The site on RimM, a ribosome maturation factor from Terriglobia, posed a problem of mixed chemistry. A binder had to cover aromatic and aliphatic side chains while satisfying the backbone groups and charges that lay among them. The binder was a nanobody, numbered here sequentially along its chain. All structures and binding effects below were computed, not measured.

Target sequence, possibly a single domain: MPEPGWIVLAQVERSRGRRGEVLARNYTAGPQRFQGLTVTLFPGQVERRVESAWDHDGRLVLKLEGVDSISAAEQLRGCEVCVPKQARIPAGEGEYFYSDLVGFELTDFESGEQIGVVDGWSETGGPVLLEAGEVLVPFAASIIRDIDAAARRIRVTLPEGLRELNQ

Starting nanobody: EVQLVESGGGLVQTGDSLRLSCAASGSISSSDEMAWFRQAPGKQRELVARVLSPIFKLYADFAKVRFTISRDTAKQTVYLQMSSLRPEDTAVYYCAVRKDSREYWGQGTQVTVSS

This is the structural model for those sequences.
Amino acid sequence: MPEPGWIVLAQVERSRGRRGEVLARNYTAGPQRFQGLTVTLFPGQVERRVESAWDHDGRLVLKLEGVDSISAAEQLRGCEVCVPKQARIPAGEGEYFYSDLVGFELTDFESGEQIGVVDGWSETGGPVLLEAGEVLVPFAASIIRDIDAAARRIRVTLPEGLRELNQ
Amino acid sequence: EVQLVESGGGLVQTGDSLRLSCAASGSISSSDEMAWFRQAPGKQRELVARVLSPIFKLYADFAKVRFTISRDTAKQTVYLQMSSLRPEDTAVYYCAVRKDSREYWGQGTQVTVSS
Repeated sequence: MPEPGWIVLAQVERSRGRRGEVLARNYTAGPQRFQGLTVTLFPGQVERRVESAWDHDGRLVLKLEGVDSISAAEQLRGCEVCVPKQARIPAGEGEYFYSDLVGFELTDFESGEQIGVVDGWSETGGPVLLEAGEVLVPFAASIIRDIDAAARRIRVTLPEGLRELNQ
Repeated sequence: EVQLVESGGGLVQTGDSLRLSCAASGSISSSDEMAWFRQAPGKQRELVARVLSPIFKLYADFAKVRFTISRDTAKQTVYLQMSSLRPEDTAVYYCAVRKDSREYWGQGTQVTVSS
């Protein structure tokens, strides 16, 4: 398609189990990429929320909201499980995508003082740098102390000179 | 002091999966960063994924659907699991470690994805 179209994440192979689960070929890095995701099924362009996803013997099992019987799951045989090209894909626990950190508040780990809000990143010429206005924060183990995804906050320990230069 | 050896590359077809491994020799702690980069012919080397000590992983946006980085600290090994490979994933994949403000690089392993 000339517009972005769809990303195919999985293809349903058959029903699995009395609860309406499906067994699928997984095109993603793992079941963590499906958790809580709203997907669109083709053909039919039907939206379904993923209630749970897990690996069973190297195959993806999906439980989709509203698909609660063997017969409902059988009707999905051969369907492609898709998201729009620009959809936000779930990260697993402790996993982050650079673009998802935009909007996170940077605070000093010790004092709690707000340093800025992430508005970009740079990955050229060394370690990844989170950008927050004119403040550059290396995304490095010595600096990043904690990431709270629910609060959208990153707590850091900045070198004193760096903070002063960005005032 | 730190030497890195990548393995697991090769020629595969579109849709295949590969698992790259990088074993570090020398002293590596769980707080040292390990990463995968890639470089396609004629392009700049780009970050694929990074494991920050000890609990955070960071991915480039192009890797977010199909790639997973993991680390076995006891074996001083970092892995890159690549799923549903496409021709645009063709590149030399490099392992990197950042220790004491120095970066160490492996020789690279070639991944070639045919149509």

In the starting model, binder residues 57 to 59 of CDR2 paired backbone to backbone with the target between Gly94 and Tyr98, with CDR1, CDR3 and the framework adding contacts around them. Each variant was built from and compared with the reference, the best design so far.

## Variant 1

The swap Leu58→His sent predicted binding sharply down. The binder's leucine had nestled against the target's Tyr96, Tyr98 and Phe139, whereas the variant had no reliable binding pose. A polar imidazole was probably a poor substitute for hydrocarbon among these rings.

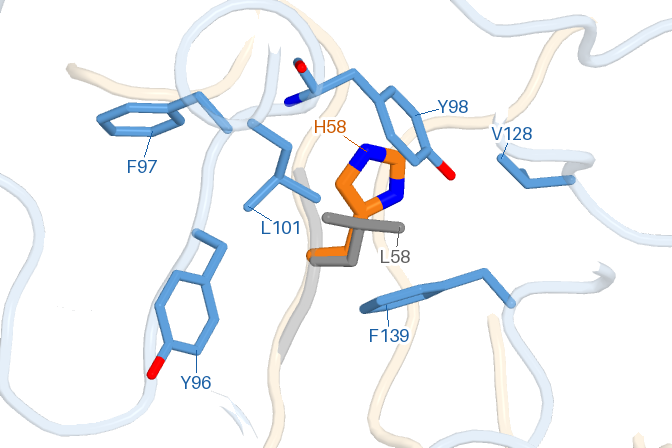
Leu58→His overlaid on the reference pose, with the old side chain gray, the new one orange and target residues, including Tyr96, Tyr98 and Phe139, blue. Throughout, dashed lines are the polar contacts of just the one model drawn; some don't hold up in repeat predictions, and the text doesn't count them.

## Variant 2

Compared with the reference, Tyr59→Trp was predicted to bind worse. This CDR2 tyrosine had rested on the target's Glu95 and Phe97 and hydrogen-bonded to Glu95, while its backbone paired with Tyr96 and Tyr98. No dependable pose emerged with tryptophan, whose larger ring may have been hard to accommodate.

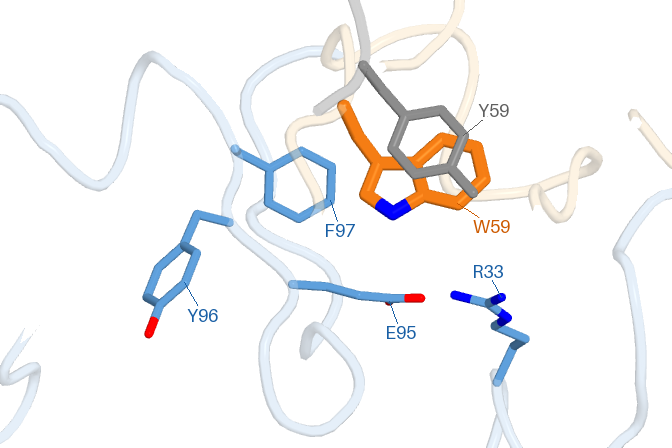
Tyr59→Trp beside the target's Arg33, Glu95 and Phe97.

## Variant 3

After Arg50→Trp, Leu52→Ile, Ile55→Ala and Leu58→Ser, all in CDR2, predicted binding was greatly reduced. Arg50 and Ile55 had only grazed the target, while Leu52 had covered its Phe139 and Ala140. Placing a small, polar serine against the aromatic cluster was a plausible cause, but the swaps could not be separated, and the pose was uncertain.

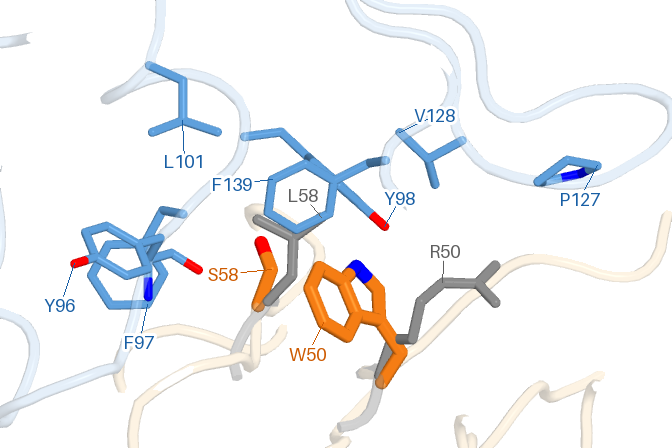
Leu58→Ser and Arg50→Trp overlaid on the reference pose, near the target's Tyr96, Tyr98, Pro127 and Phe139.

## Variant 4

Next to the reference, the Tyr59→Lys variant was expected to bind far worse. Lysine might have paired with the target's Glu95, but no convincing complex formed. A flexible, charged chain probably covered the target's Phe97 poorly, and its Arg33 offered a like charge nearby.

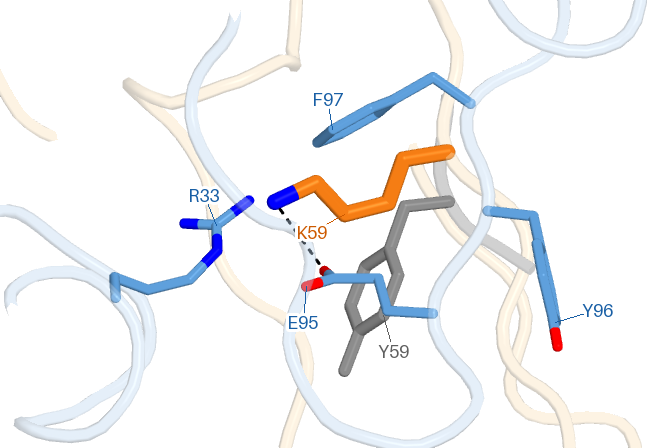
Tyr59→Lys with the target's Arg33, Glu95 and Phe97.

## Variant 5

With Ser53→Val, predicted binding went down. The CDR2 serine had only brushed the target's Ala141, and the variant could not be placed with confidence, so the contacts did not explain the loss.

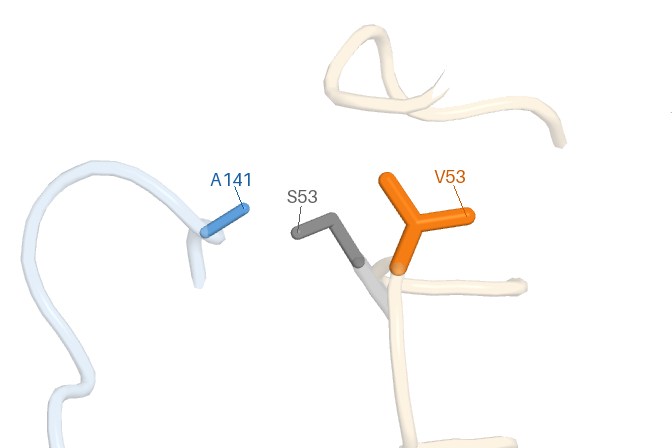
Ser53→Val near the target's Ala141.

## Variant 6

Against the reference, Ile55→Thr bound less well in the prediction. The isoleucine had made only glancing contact with the target's Gly94. The swap preserved branching and added a hydroxyl, but why it left the pose unsettled was unclear.

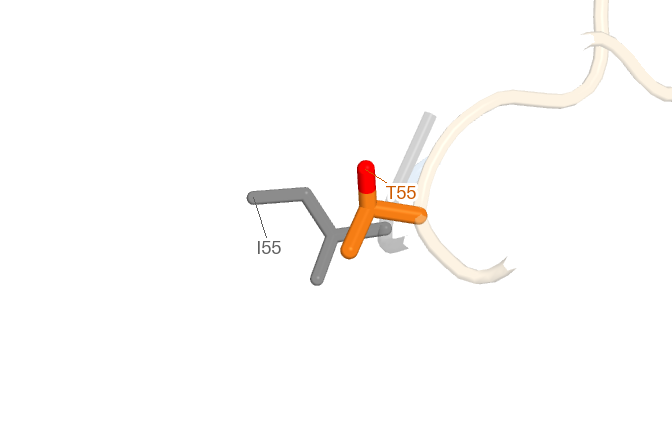
Ile55→Thr, with no target residue close enough to be drawn.

## Variant 7

Computed binding after Tyr59→Pro was much reduced, and no trustworthy pose remained. Proline lacks an amide hydrogen and restricts the main chain, so it probably disrupted pairing with the target's Tyr96 and Tyr98.

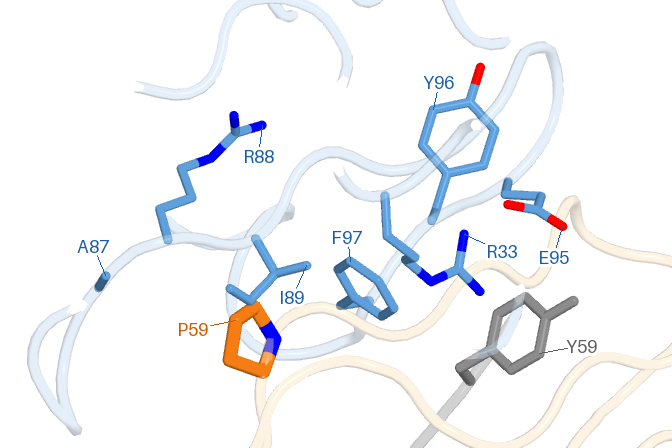
Tyr59→Pro overlaid on the reference pose, beside the target's Glu95, Tyr96 and Phe97.

## Variant 8

The Leu58→Lys variant was predicted to bind far worse than the reference and found no clear pose. Lysine would have brought a charge to the target's Tyr96, Tyr98 and Phe139, where shedding its surrounding water was likely to be costly.

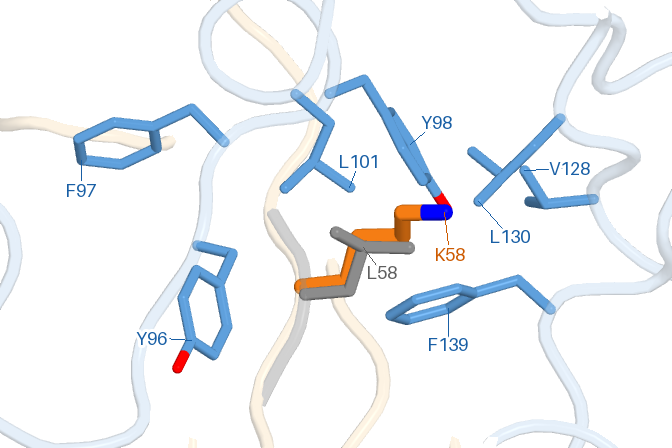
Leu58→Lys overlaid on the reference pose, among the target's Tyr96, Tyr98, Leu130 and Phe139.

## Variant 9

Tyr59→Asn brought modelled binding steeply down, again without a secure pose. Asparagine can form hydrogen bonds, but its short, polar side chain probably could not replace the nonpolar surface that tyrosine had laid on the target's Phe97.

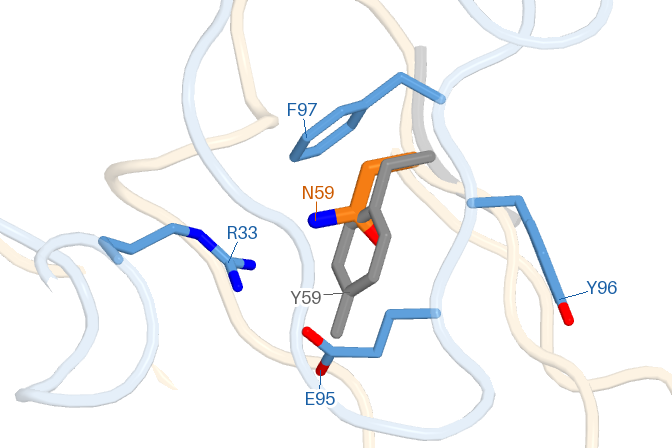
Tyr59→Asn near the target's Arg33, Glu95 and Phe97.

## Variant 10

Compared with the reference, Tyr59→Leu was predicted to bind far better. Leucine gave up the hydrogen bond to the target's Glu95 but kept the packing on Glu95 and Phe97 and the backbone pairing with Tyr96 and Tyr98. In the framework, the binder's Thr68 now hydrogen-bonded to Glu95 and touched the target's Ala29, while the binder's Ser84 lost its bond to the backbone of target Tyr27.

The tyrosine hydroxyl was thus dispensable. A compact hydrophobic side chain apparently fitted best, perhaps by letting the framework settle closer. This variant became the reference.

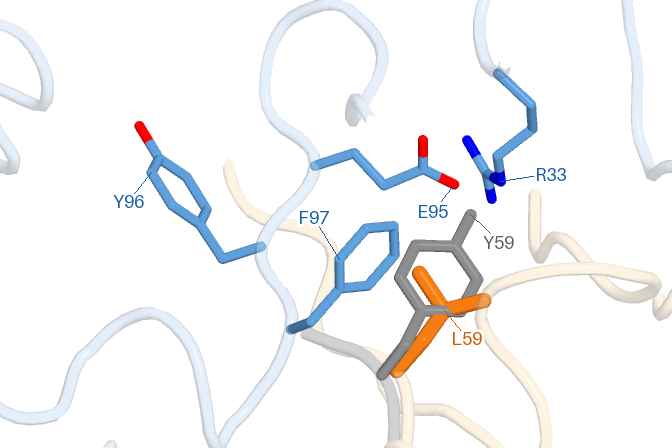
Tyr59→Leu beside the target's Glu95, Tyr96 and Phe97.

## Variant 11

After Ser31→Asp, Arg50→Glu, Leu59→Gly and Arg98→Asn, expected binding was greatly reduced, with no well-defined pose. The binder's Ser31, Arg50 and Arg98 had been marginal contacts. Glycine removed the side chain covering the target's Phe97, making it the likeliest cause, although the accompanying shift toward negative charge may have contributed.

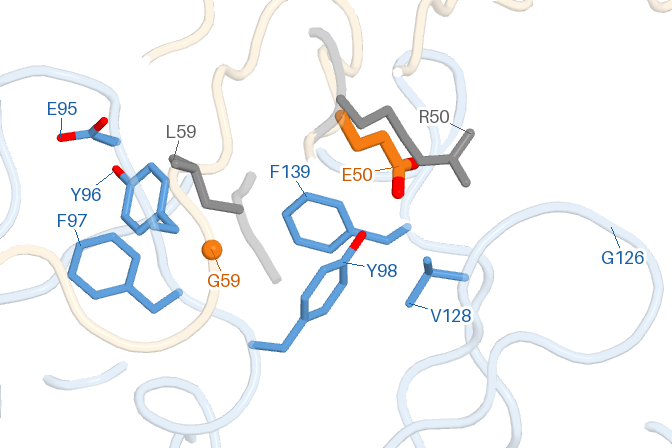
Leu59→Gly and Arg50→Glu overlaid on the reference pose, near the target's Glu95, Phe97, Val128 and Phe139.

## Variant 12

Next to the reference, the Arg98→Trp variant bound far worse in the model. This CDR3 arginine had only skimmed the target's Gly126 and Pro127, too little to explain the loss of a stable pose. The rigid indole may have crowded that loop or disturbed CDR3 itself.

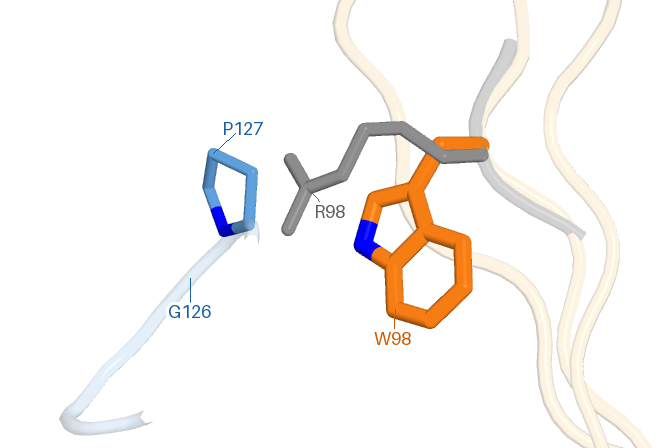
Arg98→Trp overlaid on the reference pose, by the target's Gly126 and Pro127.

## Variant 13

With Ile55→Leu, Lys57→Glu, Leu59→Gly and Arg98→Val together, predicted binding fell sharply and the pose became unreliable. The binder's Lys57 had lain against the target's Glu95, so glutamate would have set like charges side by side. Glycine again stripped the cover from the target's Phe97. Either could have mattered, as could the two peripheral swaps.

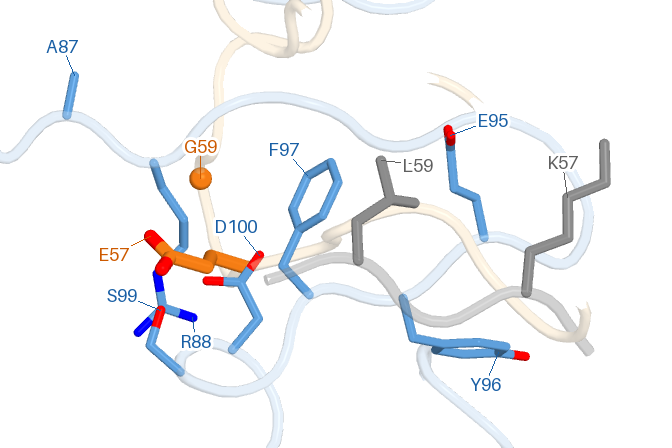
Lys57→Glu and Leu59→Gly overlaid on the reference pose, near the target's Glu95, Tyr96 and Phe97.

## Variant 14

Against the reference, the combination of Glu33→Asp, Ile55→Asp, Phe56→Met and Lys57→Arg was predicted to bind better. Arginine retained the lysine's backbone pairing with the target's Gly94 and Tyr96, and added a salt bridge to Glu95 and a hydrogen bond to the backbone of Glu93. Flexible methionine kept the phenylalanine's contacts with the target's Tyr96 and Ile147, exchanging Asp146 for the nonpolar Ile144.

In CDR1, Glu33 had only grazed the target in the reference, whereas the shorter aspartate sat against Ala140 and Ala141 and hydrogen-bonded to the latter's backbone. The binder's Leu52 also reached Ala141, while its Asp55 remained peripheral. No single swap could be credited, and all four passed into the new reference.

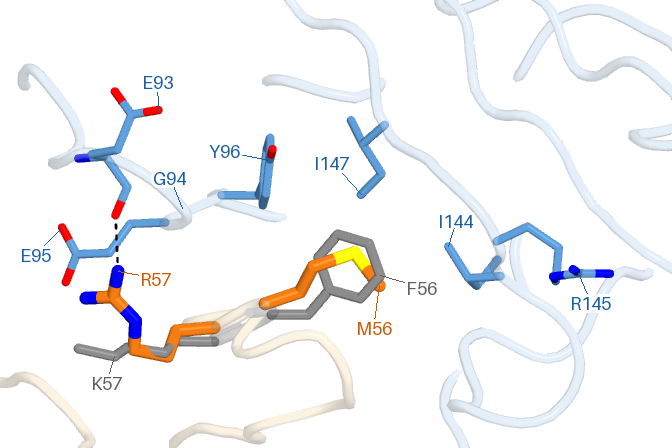
Phe56→Met and Lys57→Arg with the target's Glu93, Glu95, Tyr96, Ile144 and Ile147.

## Variant 15

Predicted binding after Leu58→Glu was much reduced. The leucine had by now contacted the target's Phe97 as well as Tyr96, Tyr98 and Phe139, and glutamate gave no credible pose. As with histidine and lysine, burying a polar group among these rings was the probable penalty.

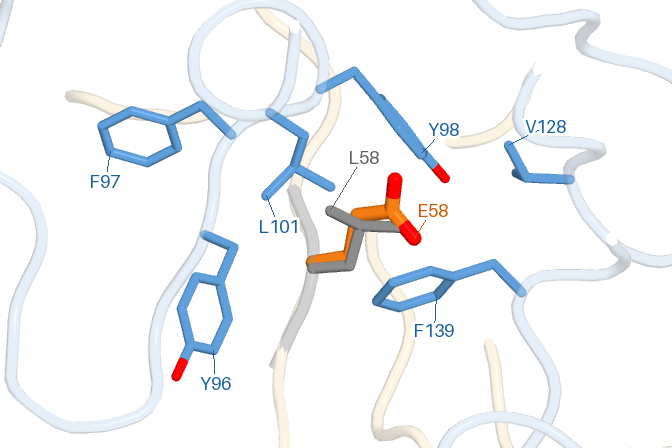
Leu58→Glu overlaid on the reference pose, among the target's Tyr96, Phe97, Tyr98 and Phe139.

## Variant 16

The variant carrying Arg50→Val, Leu52→Phe, Asp55→Asn and Glu103→Leu was expected to bind worse than the reference. Phenylalanine extended the leucine's packing to the target's Ile144, and the binder's Asp61 gained a bond to the backbone of target Tyr98. Asn55 stayed marginal. However, Val50 lost the arginine's light contacts around the target's Pro127, and Leu103 in CDR3 lost the glutamate's contact with Gly126. Releasing that loop may have outweighed the gains, though no swap was tested alone.

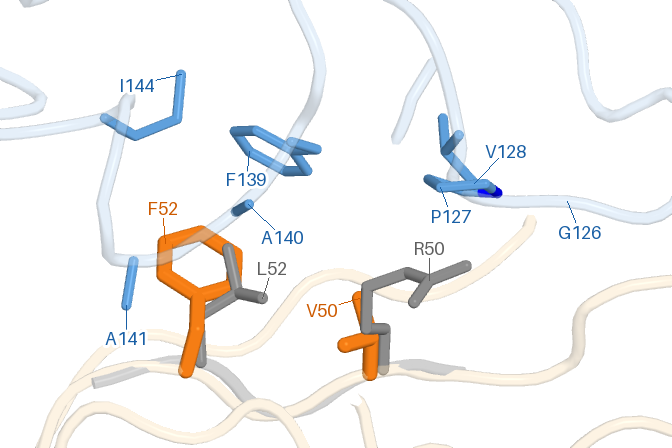
Leu52→Phe and Arg50→Val near the target's Pro127, Phe139, Ala140 and Ile144.

## What the predictions favored

Variant 14 was best overall, carrying Glu33→Asp, Ile55→Asp, Phe56→Met, Lys57→Arg and Tyr59→Leu. It was predicted to bind far better than the starting nanobody, with a confidently modelled interface.

Final nanobody: EVQLVESGGGLVQTGDSLRLSCAASGSISSSDDMAWFRQAPGKQRELVARVLSPDMRLLADFAKVRFTISRDTAKQTVYLQMSSLRPEDTAVYYCAVRKDSREYWGQGTQVTVSS

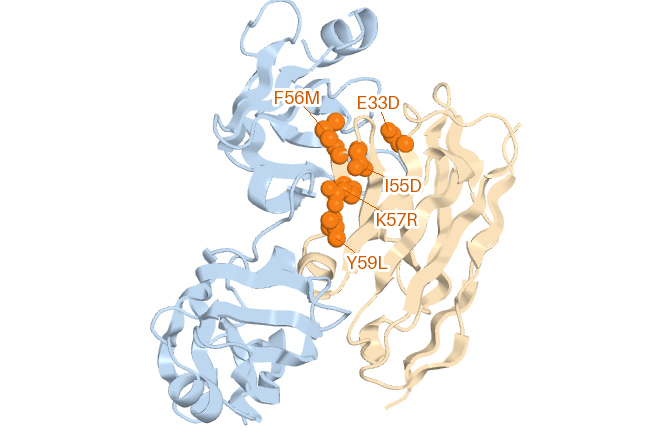
The final complex, with the target pale blue, the binder pale orange and side chains differing from the start as orange spheres.

The predictions favored a CDR2 segment paired with the target's backbone and presenting leucine at both 58 and 59. Leu58 filled the target's cluster of Tyr96, Tyr98 and Phe139, where every polar or charged replacement fared badly. Leu59 covered the target's Phe97 and gave the clearest single gain, outdoing larger aromatics, polar residues and proline.

Around this core, the favored binder offered Arg57 to the target's Glu95, hydrophobic Met56 and Leu52 to the surface from Phe139 to Ile147, and Asp33 to the backbone of Ala141, although none of these was tested in isolation. Framework residues extended the interface, notably Asp61 at the target's Ser99, Val65 at Thr28 and Ile89, and Thr68 at Glu95.

The predictions argued against polarity at binder position 58, against bulk, charge or proline at 59 and, less directly, against glycine at 59 or an acid at 57. Light contact did not make a position free to vary, since Val53, Thr55 and Trp98 in the binder each lowered predicted binding on its own.